# A nanobody interface with GDSL esterase/lipase EXL1

The target is GDSL esterase/lipase EXL1 from the PACMAD clade.

Target sequence: MPPVGCVPSQRTLGGGLATRACEPKRNEVALLYNARAQELIAAFNNNNSDVLVVFLDIYSILDDLMERGEEYGFSETTRGCCGTGTIEVTGLCDSRFVSVCDDVSQHVFFDSYHPTERAYRIIVNDIFLNYGHVLFS

Starting nanobody, numbered sequentially along the chain: EVQLVESGGGLVQAGGSLRLSCAASGFTVSRYKMYWYRQAPGKQRVVVASIRRNGVTYQSNSVKGRFTISRDNAKNTVYLQMNSLKPEDTAVYYCARPNPRSPEIDIHWGQGTQVTVSS

The predicted pose of the binder on its target:
Amino acid sequence: MPPVGCVPSQRTLGGGLATRACEPKRNEVALLYNARAQELIAAFNNNNSDVLVVFLDIYSILDDLMERGEEYGFSETTRGCCGTGTIEVTGLCDSRFVSVCDDVSQHVFFDSYHPTERAYRIIVNDIFLNYGHVLFS
Amino acid sequence: EVQLVESGGGLVQAGGSLRLSCAASGFTVSRYKMYWYRQAPGKQRVVVASIRRNGVTYQSNSVKGRFTISRDNAKNTVYLQMNSLKPEDTAVYYCARPNPRSPEIDIHWGQGTQVTVSS
């Protein structure tokens, strides 16, 4: 699971409109889920030598995009491109009705929940560097 | 100029241990995701382990439990501790630093260090 407490809508519930701190309970759940999933995958792989299940660590890469966004070329990491960037969802993101930022590629998130295309590309490339040889060998 | 220099390779008997070093210059290792790759004769270069900026590590399934990636920020150096070595671990081992903005096409590689595991 990604750091779901750190998406822009959850930051609105957590730290609010100014501080943008993550919502801590959702991140606690995500971390617990990831720890349990890794245990189950390890046990499954130990007992099933003809099948390999891989745990994809999307939590770490999305967390790094938000924490160190400028090193990836992002200028906005806690607010979406659509509207205020704090509560809007894709269904409401029509340029006829809400403002859209000037440069979507400078945002990690397009709306209050979904990463931008550029952010998704970086996430996919990180996964590919770690796991691509296993998934496509 | 970014440089990565691997060392610590050599000949070792199966079941033995070896520690590889990757000395970095021109950048700070703790600010990048760092990788160890290996290339066996006639095979593609494949990932062995990685360490993220926050210290979270990954090891490929073929080496999990046997190899450990780490770093020493004071020495600007990345390590690969290799235990319980097998003949199939024989390869040239490379240290690598992908560019965060374009990690799929802009990767800095070291020259590699040979590891040979005899049966």

All structures and binding outcomes here are predictions from a modelled interface, not measurements.

## Contacts around target Asn130 and Tyr72

The first design is K33H/I107R. Binder Lys33 forms a salt bridge with target Asp126 and a hydrogen bond to Asn130, while Ile107 grazes target Leu129. In the presence of these swaps, predicted binding appears diminished. No reliable pose emerges, but a shorter, mostly neutral histidine is unlikely to keep the salt bridge.

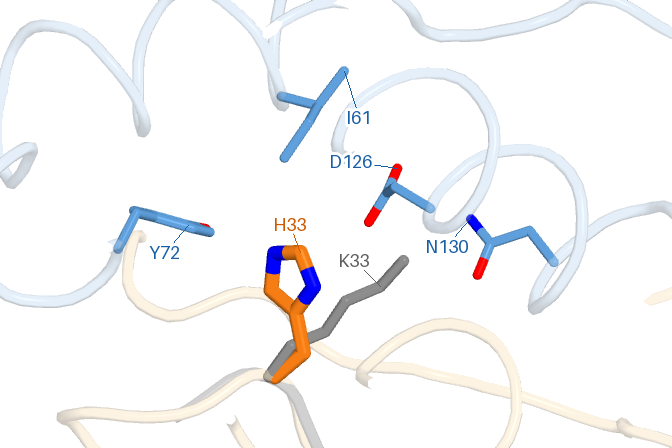
K33H near target Asp126 and Asn130, with the old side chain gray, the new one orange and target residues blue. Only one of the repeated predictions is pictured each time, with dashes for its possible hydrogen bonds; the discussion ignores those that don't recur across predictions.

The start remains the running best. Y35W/R101K changes Tyr35, which lies against target Leu129 and hydrogen-bonds to Asn130, and Arg101, which rests on target Tyr72. With the pair introduced, modelled affinity falls. The new geometry is uncertain; tryptophan's bulk or the loss of arginine's flat guanidinium group could be responsible.

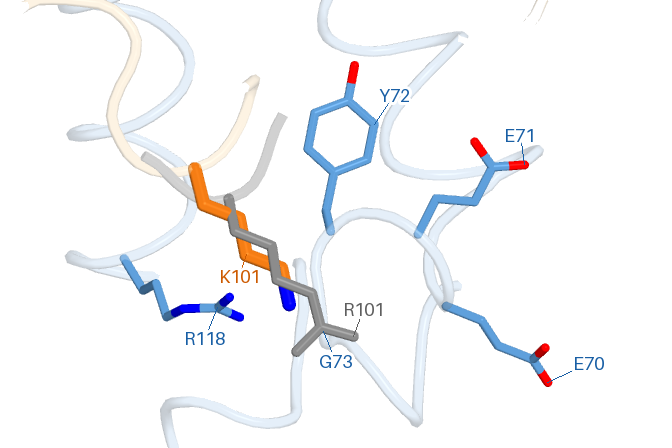
R101K near target Glu70, Tyr72 and Arg118.

V56S/Y58L alters CDR2. Val56 only brushes target Asp57 and Ser60, whereas Tyr58 lies on target Asn130 and Tyr131 and hydrogen-bonds to the Asn130 backbone. The change decreases the binder's predicted affinity. Without a dependable pose, poorer packing by the smaller side chains is only a possible cause.

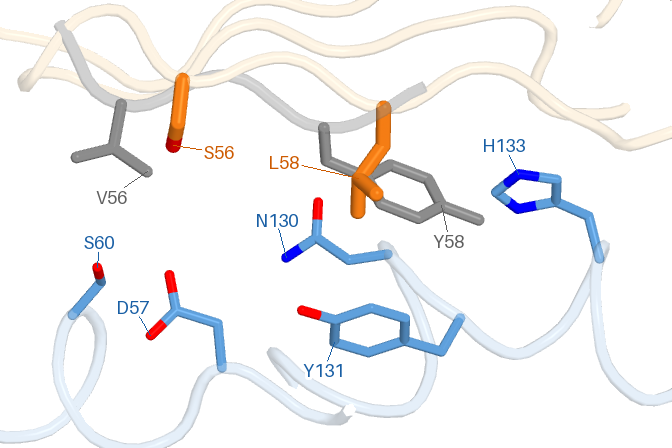
V56S/Y58L with target Asp57, Ser60, Asn130 and Tyr131.

## The acidic patch and its neighbours

R52H/R53F replaces adjacent arginines. Arg52 forms salt bridges with target Asp57 and Asp126; Arg53 pairs with target Asp64 and Glu71, close to the like-charged Arg68. Binding appears weaker in the model. The contacts are unresolved, but removing both positive charges probably suits this acidic surface poorly.

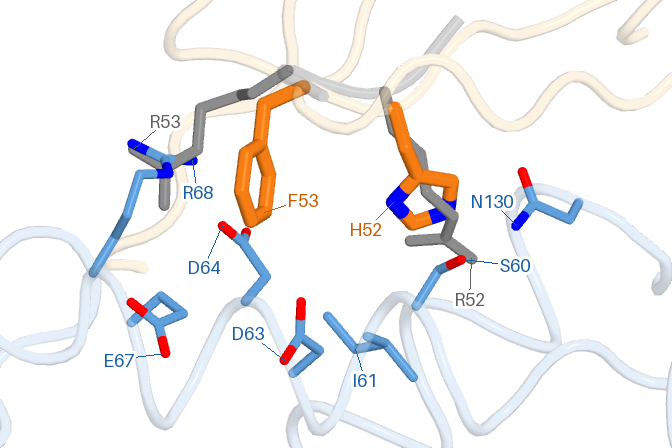
R52H/R53F near target Ser60, Ile61, Asp64 and Arg68.

In S50H/E104Y, the outgoing residues both make hydrogen bonds: Ser50 to target Asn130, and Glu104 to target Asn125. With these swaps, computed affinity drops. The binder cannot be placed with confidence, though either new ring might crowd its site.

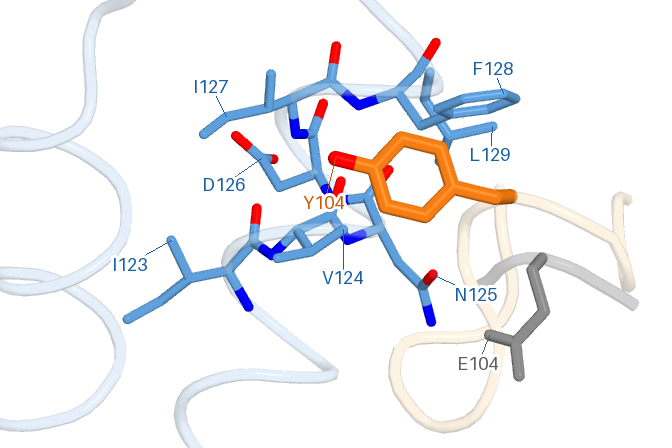
E104Y beside target Asn125, Phe128 and Leu129.

R52W/R53E returns to the arginines that pair with target Asp57, Asp126, Asp64 and Glu71. This change lowers expected affinity. No clear arrangement results, plausibly because both cations are gone and a glutamate now faces the target's carboxylates.

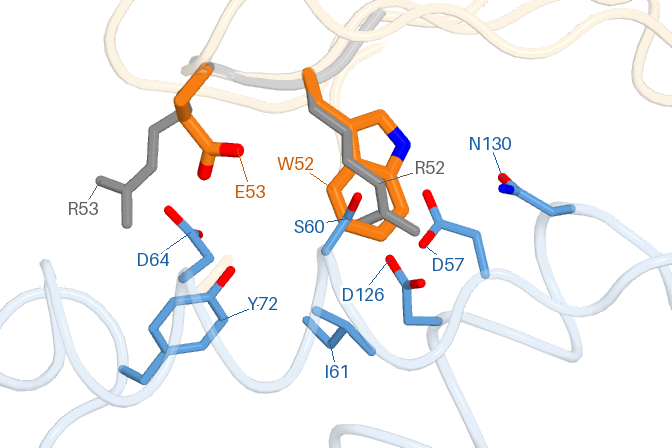
R52W/R53E among target Asp57, Asp64 and Asp126.

Y58L/R101Y combines swaps at Tyr58, on target Asn130 and Tyr131, and Arg101, on target Tyr72. In their presence, predicted binding is reduced, and the pose is uncertain. Leu58 has now appeared in two weaker designs, which casts suspicion on it without isolating its effect.

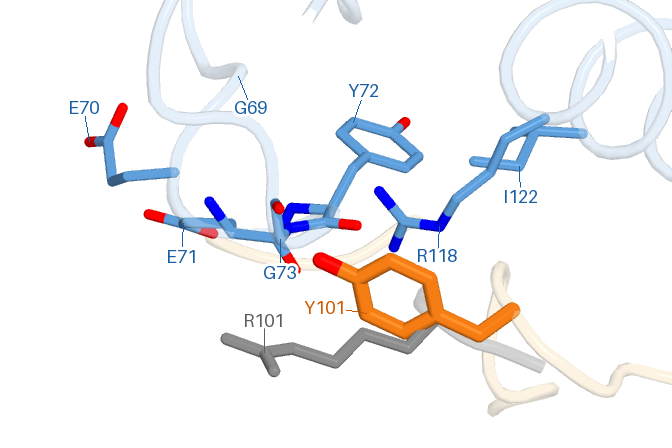
R101Y near target Glu70, Tyr72 and Arg118.

K33R/Y58V changes Lys33, the partner of target Asp126 and Asn130, together with Tyr58, which also contacts that asparagine. Modelled affinity declines, and no trustworthy contacts emerge. Arginine keeps the charge, so its larger head or valine's short reach is the likelier cause.

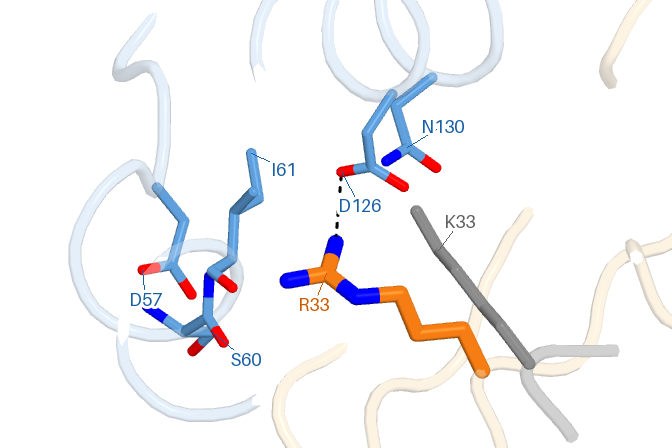
K33R near target Asp57, Asp126 and Asn130.

S50T/Y58D replaces Ser50 and Tyr58, both hydrogen-bonded to target Asn130. The change decreases predicted affinity. The model settles on no firm pose, but aspartate offers little packing surface, and threonine's extra methyl may fit badly.

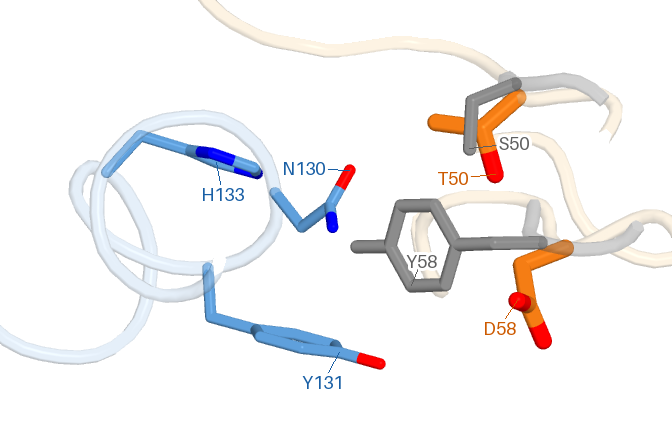
S50T/Y58D with target Asn130, Tyr131 and His133.

Y35K/P100I alters Tyr35, which touches target Leu129 and Asn130, and Pro100, which sits against target Tyr72. Computed binding appears diminished. The placement is unreliable, although a charged lysine would plausibly be a poor neighbour for the target's leucine.

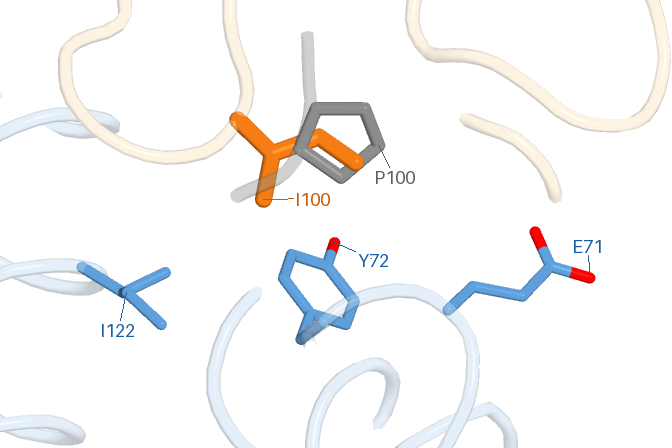
P100I near target Glu71, Tyr72 and Ile122.

K33D/R53S exchanges Lys33, paired with target Asp126, and Arg53, paired with target Asp64 and Glu71. With both introduced, expected affinity falls, and the start is still the running best. Repulsion between binder Asp33 and target Asp126 is a reasonable inference, though there is no secure pose to support it.

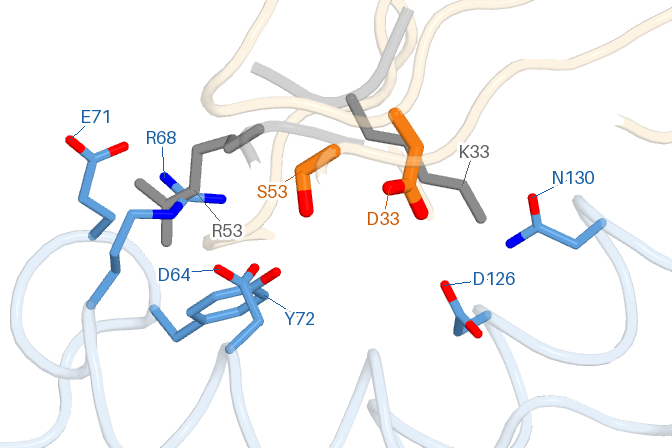
K33D/R53S with target Asp64, Glu71, Asp126 and Asn130.

## The target surface from Arg118 to Tyr131

P103V/E104D lies in CDR3, where Pro103 skims target Asn125 and Leu129, and Glu104 hydrogen-bonds to target Asn125. This change greatly increases predicted affinity, and the design becomes the running best.

Val103 now rests on target Arg118 and Arg121, and its backbone hydrogen-bonds to Arg121 and Asn125. Binder Asp104 forms a salt bridge with target Arg121. Elsewhere, the binder's Arg101 backbone bonds to target Arg118, Ile105 meets target Asn125, and Tyr37 bonds to the target's Leu129 backbone. Binder Tyr35 loses its hydrogen bond, and Pro98 its packing. Replacing proline frees a backbone NH and may let the loop settle against the helix, but neither swap is tested alone.

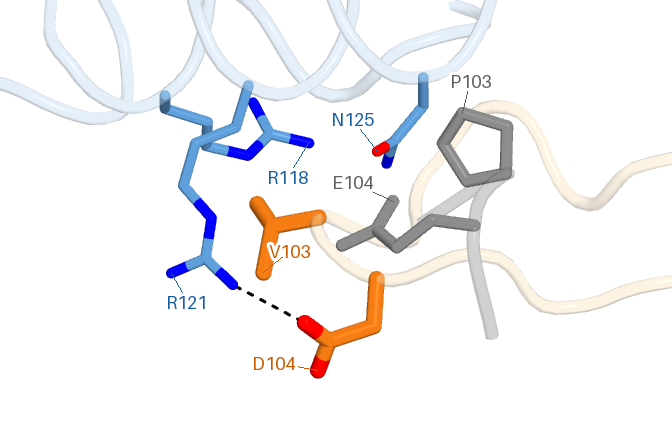
P103V/E104D with target Arg118, Arg121 and Asn125.

On this new background, Y58M/D104Q changes Tyr58, on target Asn130 and Tyr131, and Asp104, paired with target Arg121. Predicted binding appears essentially unaffected, and the running best stands. Met58 keeps only the packing on target Asn130, and Gln104 scarcely reaches target Asn125. Binder Ser50 and Arg53 lose hydrogen bonds too. Gains elsewhere may compensate, including binder Tyr35 with target Asn130 and binder Arg52 with target Asp57.

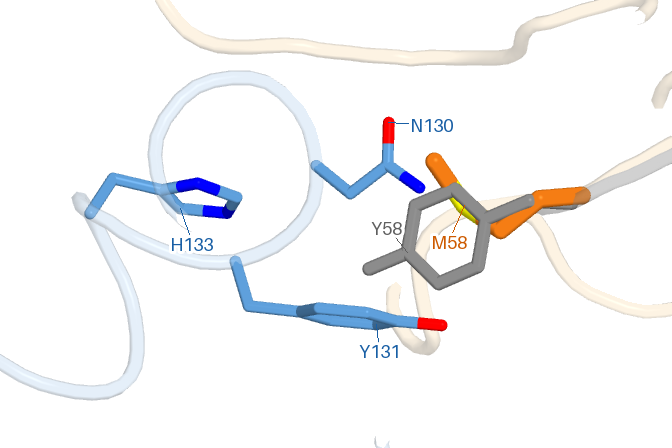
Y58M beside target Asn130, Tyr131 and His133.

## Contacts around target Glu71 and Leu129

M34T/P100L replaces Met34, which has no steady target contact, and Pro100, which leans on target Tyr72. With these swaps, modelled affinity falls sharply. No reliable contacts are available to explain it. Position 34 usually points into the nanobody core, so threonine might unsettle CDR1.

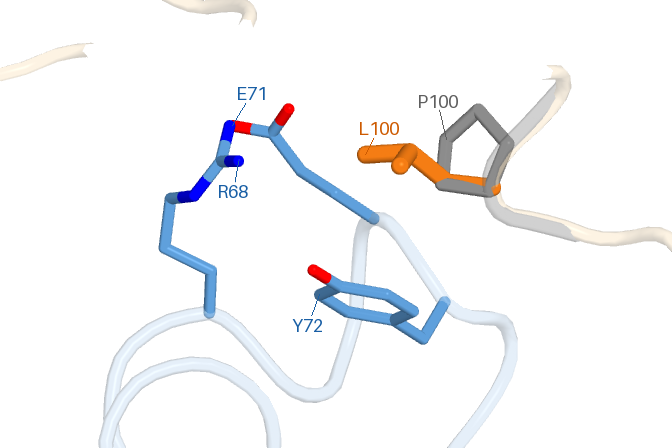
P100L near target Arg68, Glu71 and Tyr72.

R31L/Y35D changes Arg31, paired with target Glu71 near Arg68, and Tyr35, which covers target Leu129. The change greatly decreases expected affinity and leaves the pose in doubt. Leucine cannot keep the salt bridge, and aspartate is a poor partner for a hydrophobic side chain, so both may contribute.

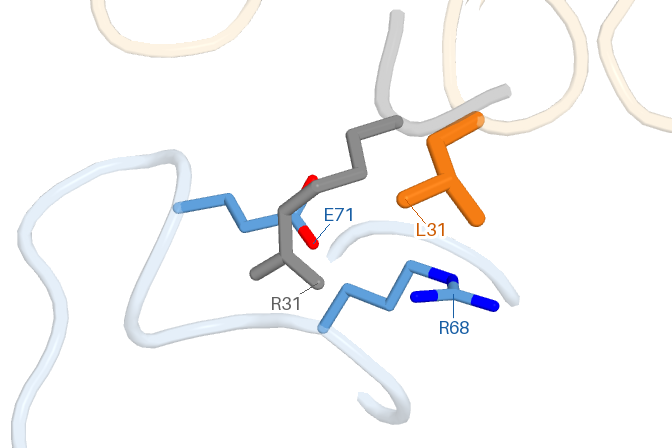
R31L with target Arg68 and Glu71.

R53T/S102T alters Arg53, which pairs with target Asp64 and Glu71 and hydrogen-bonds to Tyr72, and Ser102, which lightly touches target Ile122 and Asn125. Predicted binding appears much diminished. Thr53 hydrogen-bonds to target Asp64 and Arg68, while Thr102 remains marginal. Giving up contact with target Glu71 and Tyr72, with nothing added there in return, may account for the loss.

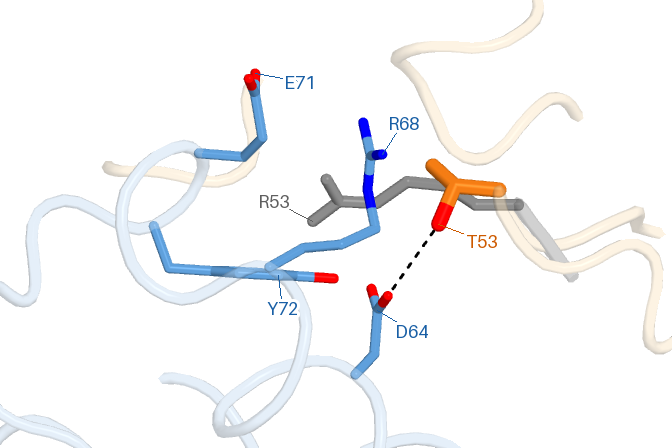
R53T among target Asp64, Arg68, Glu71 and Tyr72.

Y58F/I107F changes Tyr58, bonded to the target's Asn130 backbone, and Ile107, now seated on target Leu129. With the pair introduced, computed affinity drops steeply. Both phenylalanines keep their packing, but the hydrogen bond from position 58 disappears, as do those from binder Tyr37 to target Leu129 and binder Arg53 to target Tyr72. Met58 also lacks the hydroxyl and is tolerated in its design, so a wider shift, perhaps caused by the bulkier Phe107, may matter more.

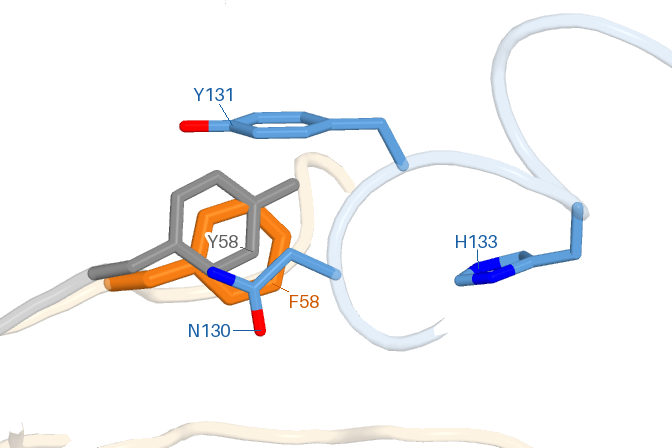
Y58F beside target Asn130, Tyr131 and His133.

R53N/P100L replaces Arg53, which spans target Asp64, Arg68, Glu71 and Tyr72, and Pro100, on that same tyrosine. This change increases predicted affinity, and both swaps are kept. Asn53 hydrogen-bonds to target Asp64, and Leu100 lies against target Glu71 and Tyr72. The binder's Arg31 backbone bonds to target Arg68, and Arg52 gains a salt bridge and a hydrogen bond with target Asp57.

A neutral residue 53 avoids repulsion from target Arg68, but that also holds for Thr53. The difference may be that Leu100 covers the surface arginine vacates. The result also suggests that Met34's replacement is the main liability in M34T/P100L.

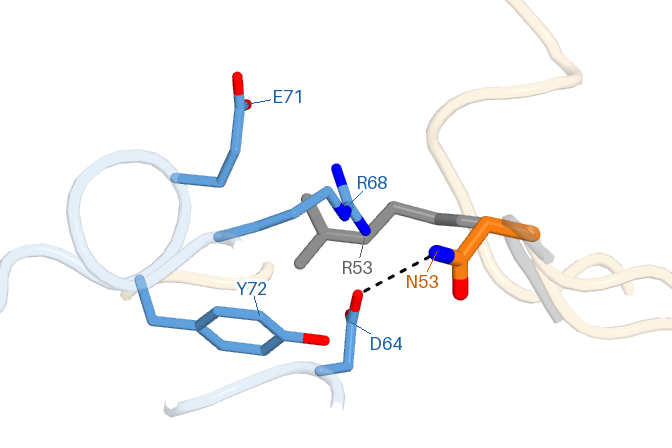
R53N among target Asp64, Arg68, Glu71 and Tyr72.

## The whole interface

The best design overall carries R53N/P100L/P103V/E104D. It is predicted to bind far better than the start, with moderate confidence in the modelled interface.

Final sequence: EVQLVESGGGLVQAGGSLRLSCAASGFTVSRYKMYWYRQAPGKQRVVVASIRNNGVTYQSNSVKGRFTISRDNAKNTVYLQMNSLKPEDTAVYYCARPNLRSVDIDIHWGQGTQVTVSS

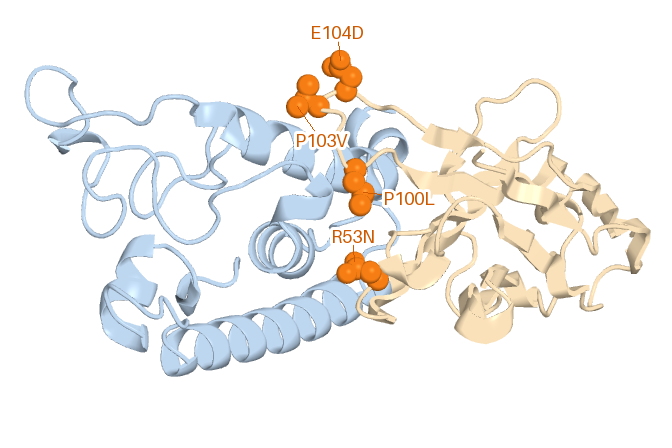
The final complex, with the target pale blue, the binder pale orange and side chains that differ from the start as orange spheres.

The predictions favor positive side chains facing the target's acids: binder Arg31 at Glu71, Lys33 at Asp126, and Arg52 at Asp57 and Asp126. Binder position 53 can be a neutral asparagine bonded to target Asp64 when Leu100 covers target Glu71 and Tyr72.

In CDR3, they favor Arg101 on target Tyr72, and Val103 with Asp104 against target Arg118, Arg121 and Asn125, although the Asp104 salt bridge appears replaceable. Target Leu129 suits hydrophobic cover from binder Tyr35, Ile105 and Ile107. Target Asn130 suits a small polar Ser50 and a packing residue at 58, tyrosine or possibly methionine.

Because every swap comes in a pair, the cautions are tentative. The predictions argue against removing both CDR2 arginines, placing an acid at 33 or 58, putting a charge at 35, enlarging residue 107, or disturbing Met34.